Shaping an antibody against a Bacteroidota transposase-family protein

The target is a small Bacteroidota protein, possibly a single domain, classed among transposases and their inactivated derivatives. Its site combines a charged loop with helices bearing aromatic, aliphatic and basic side chains.

Target sequence: MAYNKKGYYKRAKALQELTARYYEPERHDRCYKWVWRKYVYPQFGICYHSYLRYLHTAVPGEAL

Starting antibody Fv: VH: EVQLQQSGVELVRAGSSVKMSCKASGYTFTNYSTNWVKQRPGQGLEWIGYNTYKNGYTAYNEKFKGKTTLTVDKSSSTAYMQLRSLTSEDSAVYFCARIVYFFGLPEQDYWGQGTTLTVSS VL: DIQMTQIPSSLSASLGDRVSISCRASQDIDIDLNWYQQKPDGTIKLLIYFAEFLASGVPSRFSGSGSGTDYSLTISNLEQEDIATYFCQQRDSLPYTFGGGTKLEIK

The prefixes H: and L: mark the antibody's heavy and light chains, each numbered sequentially; unprefixed residues belong to the target. All structures and binding changes here come from computation, not experiment. Each trial mutates the template, meaning the best design so far, and is compared with it.

At the start, H:Ser33, H:Asn35, H:Tyr50 and L:Arg91 converge on the loop's Glu26. Light-chain carboxylates pair with Lys33 and Arg53, while L:Phe50 and L:Phe53 rest against Leu52.

What does H:T52N/H:Q108L do, in CDR-H2 and CDR-H3?

Prediction: It underperforms in silico. H:Thr52 lay against Glu26, whereas H:Gln108 had no stable target contact. The mutant yields no reliable model of the complex, so the cause stays open.

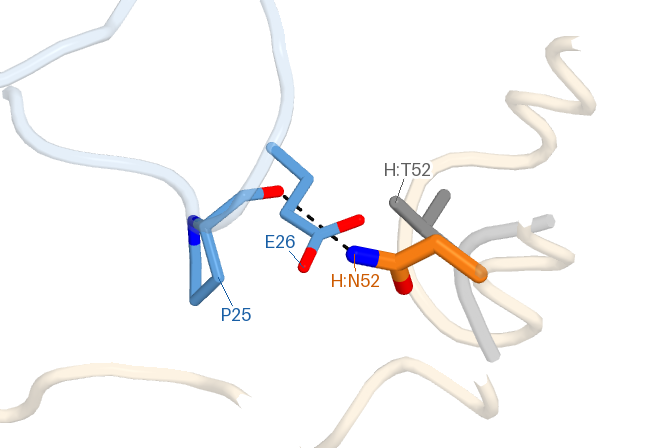
H:T52N near Pro25 and Glu26, with the old side chain gray, the new one orange and target residues blue. Here and below, any dashes link polar atoms that lie close in one sampled model; the text counts only contacts that most of the models share.

How does H:S33N/H:N35D fare in CDR-H1?

Prediction: Predicted affinity decreases. Both original residues hydrogen-bonded to Glu26. The new pose is too uncertain to interpret, though an aspartate beside that glutamate might repel it.

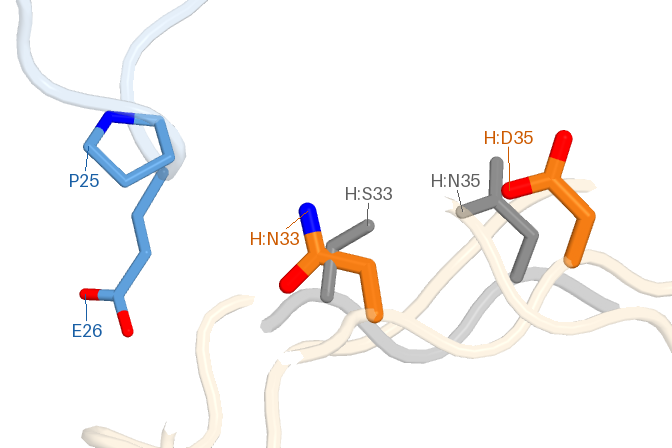
H:S33N/H:N35D near Pro25 and Glu26.

What follows from H:N55S/L:E52D, which shortens a side chain in each CDR2?

Prediction: The pair is predicted to improve binding greatly, and becomes the template. H:Ser55 retains the asparagine's hydrogen bond to Glu24 and adds another through its backbone. L:Asp52 preserves the glutamate's bonds to His49 and Arg53 and now also nestles against His49. Shorter side chains may allow a closer fit, but their contributions cannot be separated.

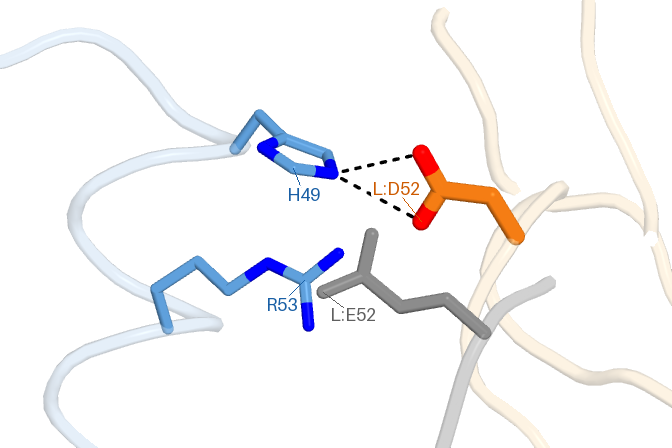
L:E52D with His49 and Arg53.

And H:I99T/H:L105I, within CDR-H3?

Prediction: Predicted affinity decreases sharply. H:Ile99 leaned on Glu26 and bonded to it through the backbone, while H:Leu105 grazed His56. Neither replacement holds a steady contact, and nearby hydrogen bonds to the target loop vanish, suggesting that CDR-H3 helps position its neighbours.

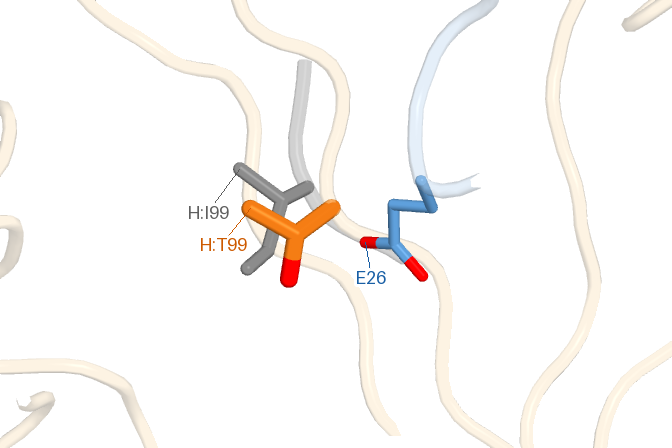
H:I99T beside Glu26.

What happens with H:Y101H alone, also in CDR-H3?

Prediction: It outperforms the template in silico and is carried forward. The tyrosine lay against Tyr23 and Pro25; the histidine instead meets Tyr32 and His56, hydrogen-bonding to both. A smaller ring that can donate and accept hydrogen bonds may suit these polar aromatics.

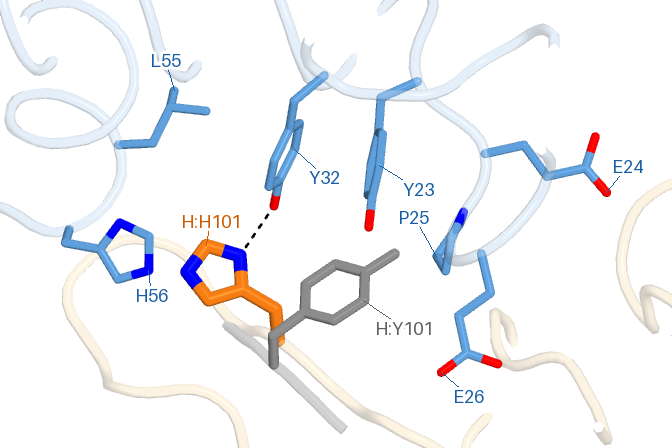
H:Y101H among Tyr23, Pro25, Tyr32, His56 and neighbouring target residues.

How about H:G104V/L:Y49F, in CDR-H3 and the light framework?

Prediction: This is predicted to impair binding severely. H:Gly104 made a backbone-to-backbone hydrogen bond with Leu55, and L:Tyr49 both touched and hydrogen-bonded to His56. All of this disappears. Valine adds bulk and phenylalanine lacks the hydroxyl, so either could be responsible.

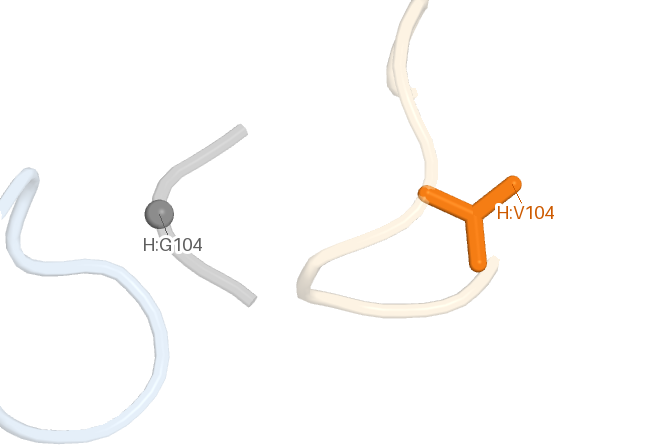
H:G104V, with the old binder overlaid on the new pose and no target residue near enough to draw.

What comes of H:N31D/L:R91H, in CDR-H1 and CDR-L3?

Prediction: Predicted affinity is essentially unchanged, and the template stays. H:Asn31 only brushed Pro25, and the aspartate has no lasting contact. L:Arg91 by now merely skims Glu26, and the histidine skims His28 instead. Both positions appear peripheral in this template.

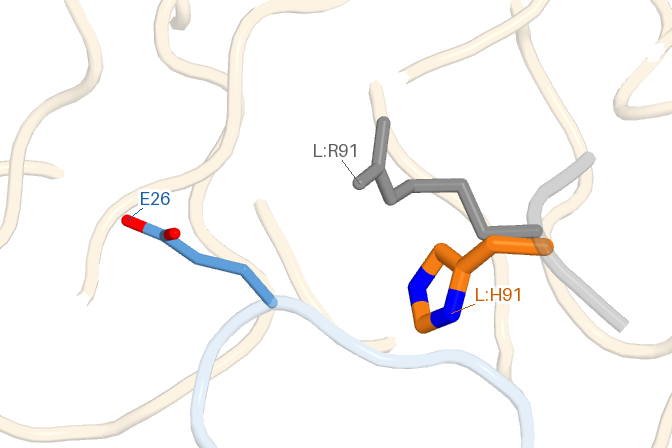
L:R91H near Glu26.

What does H:G104V do by itself?

Prediction: It underperforms badly in silico, even with L:Tyr49 intact. Valine reaches Ala58 but forfeits the backbone bond to Leu55, and H:His101 leaves Tyr32. Glycine probably permits a close approach or backbone shape that a branched residue cannot manage.

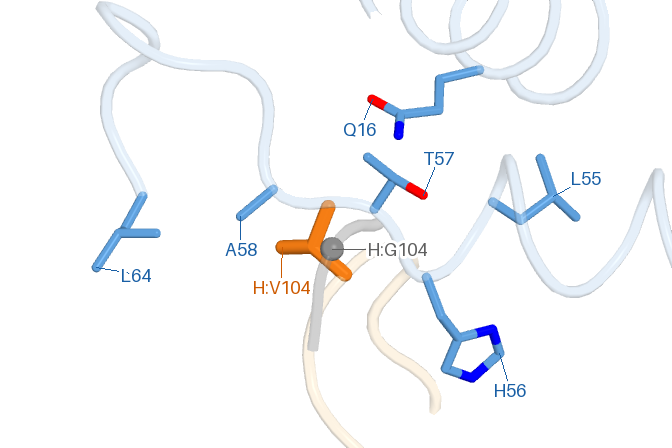
H:G104V near Leu55, His56, Ala58 and surrounding target residues.

Where does H:Y50R/L:S93G lead, in CDR-H2 and CDR-L3?

Prediction: Predicted affinity decreases steeply. H:Tyr50 lay along Arg27 and hydrogen-bonded to His28. Arginine trades these contacts for a salt bridge to Glu26, and H:Ser33 and H:Thr52 lose bonds to the loop. Light position 93 has no steady contact either way. The new charge pair may not repay the disruption around it.

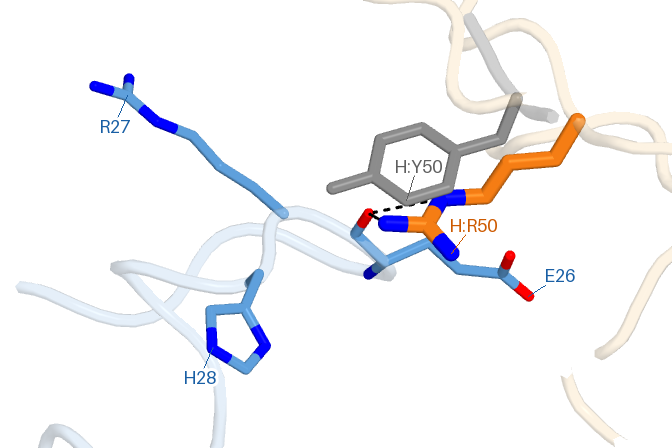
H:Y50R with Glu26, Arg27 and His28.

What if the same light-chain mutation appears in H:T52G/L:S93G?

Prediction: This combination is predicted to improve binding, and both mutations enter the template. The threonine's contacts with Glu24 and Arg27 go, and the glycines only graze Glu26 and His28, respectively. However, the backbones of H:Tyr53, H:Lys54 and H:Ser55 now hydrogen-bond to Glu26. Removing the threonine plausibly lets the carboxylate settle into CDR-H2, although L:Gly93 may contribute too.

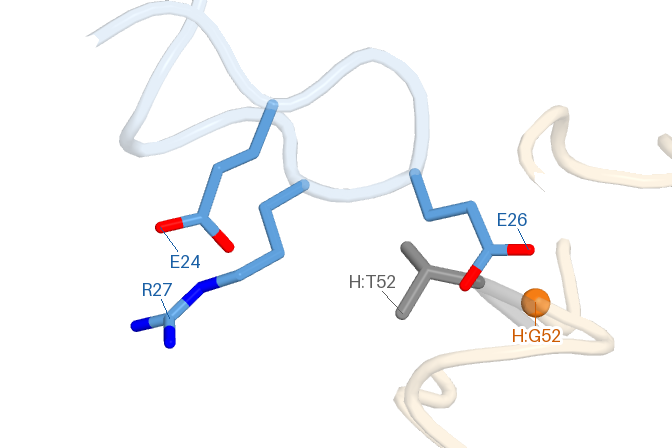
H:T52G with Glu24, Glu26 and Arg27.

How does H:F102L/L:D52E compare, altering CDR-H3 and restoring the CDR-L2 glutamate?

Prediction: It is predicted to impair binding heavily. Neither residue at heavy position 102 contacts the target consistently, and L:Glu52 engages His49 and Arg53 as aspartate did. Local contacts therefore explain little, but the CDR-H2 backbone loses its hold on Glu26.

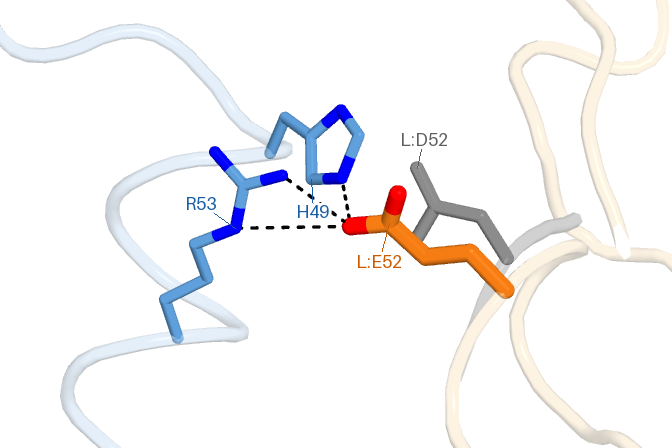
L:D52E with His49 and Arg53.

What about H:N31D/H:G52N, both close to the target loop?

Prediction: The design underperforms by a wide margin in silico. H:Asp31 just brushes Pro25, much as asparagine did. H:Asn52 gains a bond to the Pro25 backbone, but the CDR-H2 backbone bonds to Glu26 disappear. Since H:N31D appeared earlier in a neutral pair, crowding at position 52 is the likelier cause.

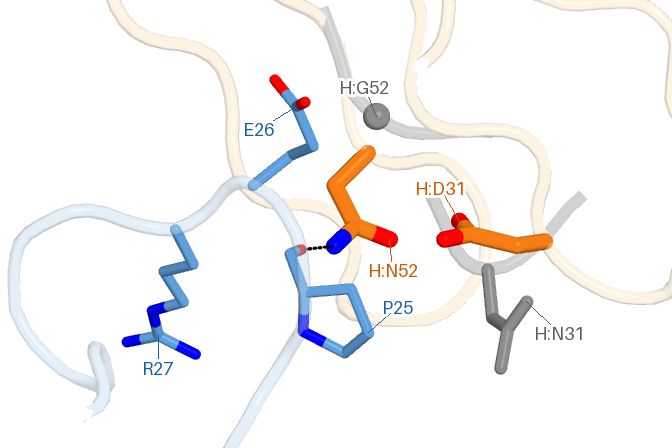
H:N31D/H:G52N near Pro25, Glu26 and Arg27.

What is the effect of L:D30E/L:L94I, in CDR-L1 and CDR-L3?

Prediction: Predicted affinity barely moves, so neither is kept. The longer L:Glu30 maintains contact with Lys33 and adds salt bridges to it and Arg37. Isoleucine sits against His28 as leucine did. L:Asp92 and L:Tyr96 lose their bonds to His28, perhaps offsetting the gains.

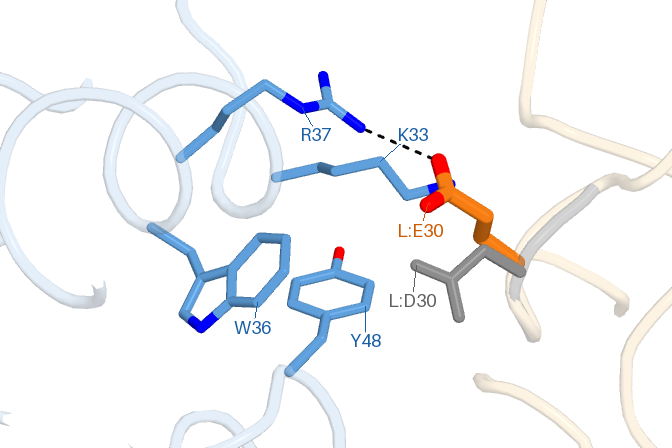
L:D30E with Lys33, Trp36, Arg37 and Tyr48.

How does H:Y53T/H:F103Y perform, in CDR-H2 and CDR-H3?

Prediction: The pair is predicted to impair binding. H:Thr53 preserves the backbone bond to Glu26. H:Phe103 fitted among Gln16, Thr19, Ala20, Tyr32 and Leu55, but tyrosine retains only Tyr32 and Leu55. Its hydroxyl may sit poorly in this largely nonpolar pocket, though the mutation is not tested alone.

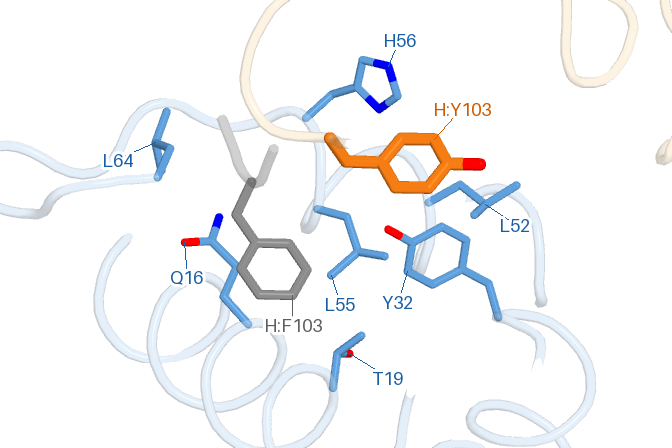
H:F103Y among Gln16, Thr19, Tyr32, Leu55 and nearby target residues.

What happens when H:T30K/H:Y32D puts charges into CDR-H1?

Prediction: It performs on a par with the template in silico and is not adopted. Lysine drops the threonine's faint touch on Glu26. H:Asp32 exchanges the ring's contact with Pro25 for a backbone bond to Glu26, possibly an even trade.

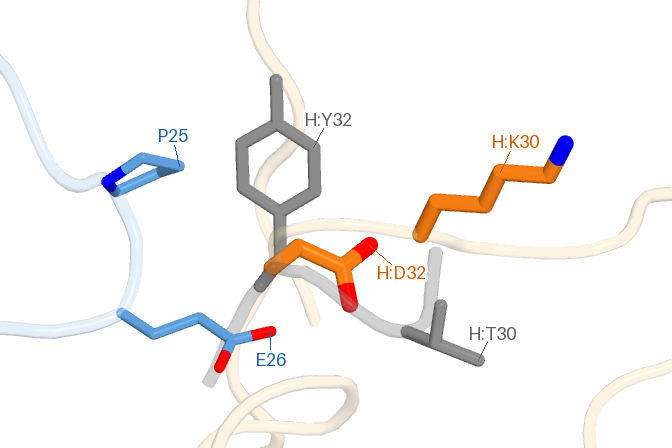
H:T30K/H:Y32D near Pro25 and Glu26.

And H:Y32F, which removes only a hydroxyl there?

Prediction: Predicted affinity holds about level, and the template remains. Phenylalanine covers Pro25 as tyrosine did, so the hydroxyl seems dispensable. Elsewhere, the salt bridge between L:Asp52 and Arg53 lapses without evident cost.

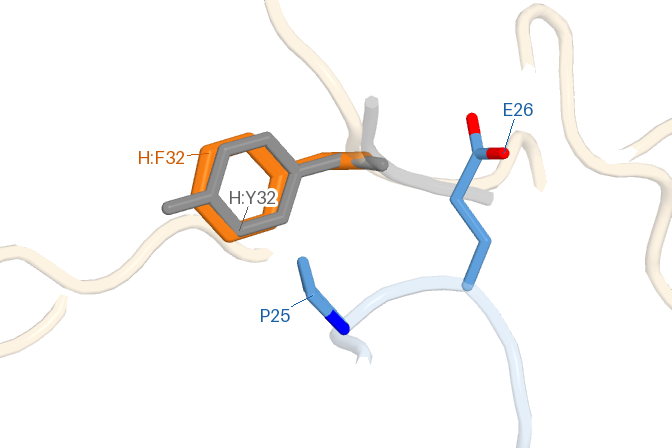
H:Y32F with Pro25 and Glu26.

What does H:H101Y do, returning tyrosine to this CDR-H3 position?

Prediction: It underperforms in silico, so histidine stays. Both rings rest against Tyr32, and the contacts do not explain the difference. The result does agree with the earlier preference for histidine.

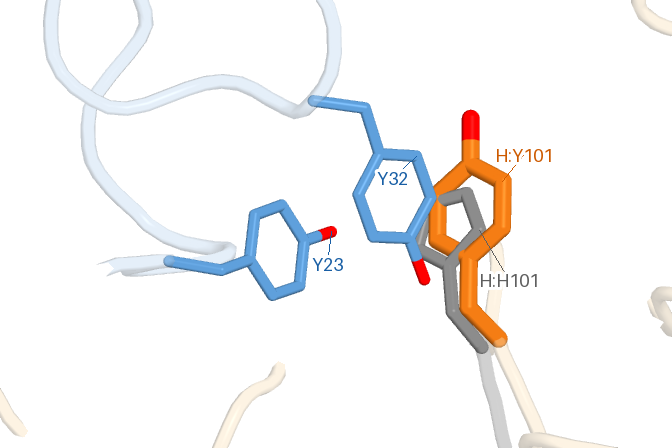
H:H101Y near Tyr23 and Tyr32.

The best design overall is the template reached with H:T52G/L:S93G. It carries H:T52G/H:N55S/H:Y101H/L:E52D/L:S93G, has a confidently modelled interface, and is predicted to bind far better than the starting antibody.

Final design: VH: EVQLQQSGVELVRAGSSVKMSCKASGYTFTNYSTNWVKQRPGQGLEWIGYNGYKSGYTAYNEKFKGKTTLTVDKSSSTAYMQLRSLTSEDSAVYFCARIVHFFGLPEQDYWGQGTTLTVSS VL: DIQMTQIPSSLSASLGDRVSISCRASQDIDIDLNWYQQKPDGTIKLLIYFADFLASGVPSRFSGSGSGTDYSLTISNLEQEDIATYFCQQRDGLPYTFGGGTKLEIK

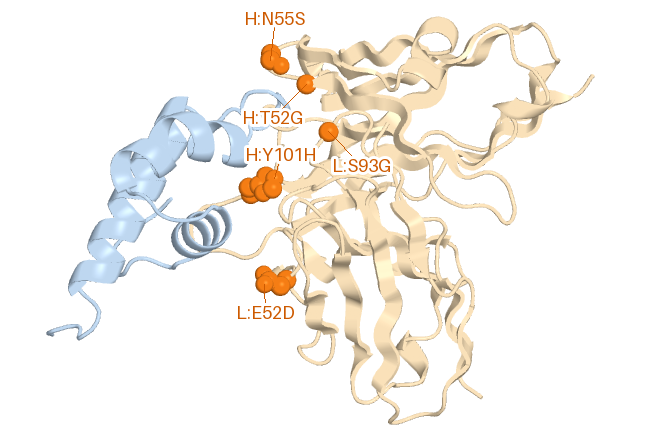
The whole final complex, with the target pale blue, the binder pale orange and side chains that differ from the start as orange spheres.

What, then, does this target want? At its loop, the predictions favor cradling Glu26 with the backbone of heavy residues 53 to 55, with glycine at 52 and serine at 55, while H:Tyr50 and L:Tyr96 hydrogen-bond to His28. On the helices, they favor H:His101 against Tyr32, a nonpolar ring at H:Phe103, and H:Gly104 close to Leu55. The light chain supplies aromatics at 49, 50 and 53 around Leu52 and His56, with aspartates at 32 and 92 for Lys33 and at 52 for Arg53.

Heavy positions 30 to 32 look tolerant. The clearest substitutions to avoid are valine at heavy 104 and tyrosine at heavy 101. Asparagine at heavy 52, aspartate at 35, arginine at 50, threonine at 99 and tyrosine at 103 are also suspect, though tried only in pairs. In these models, added salt bridges do not guarantee a gain, and preserving close backbone contact appears to matter more.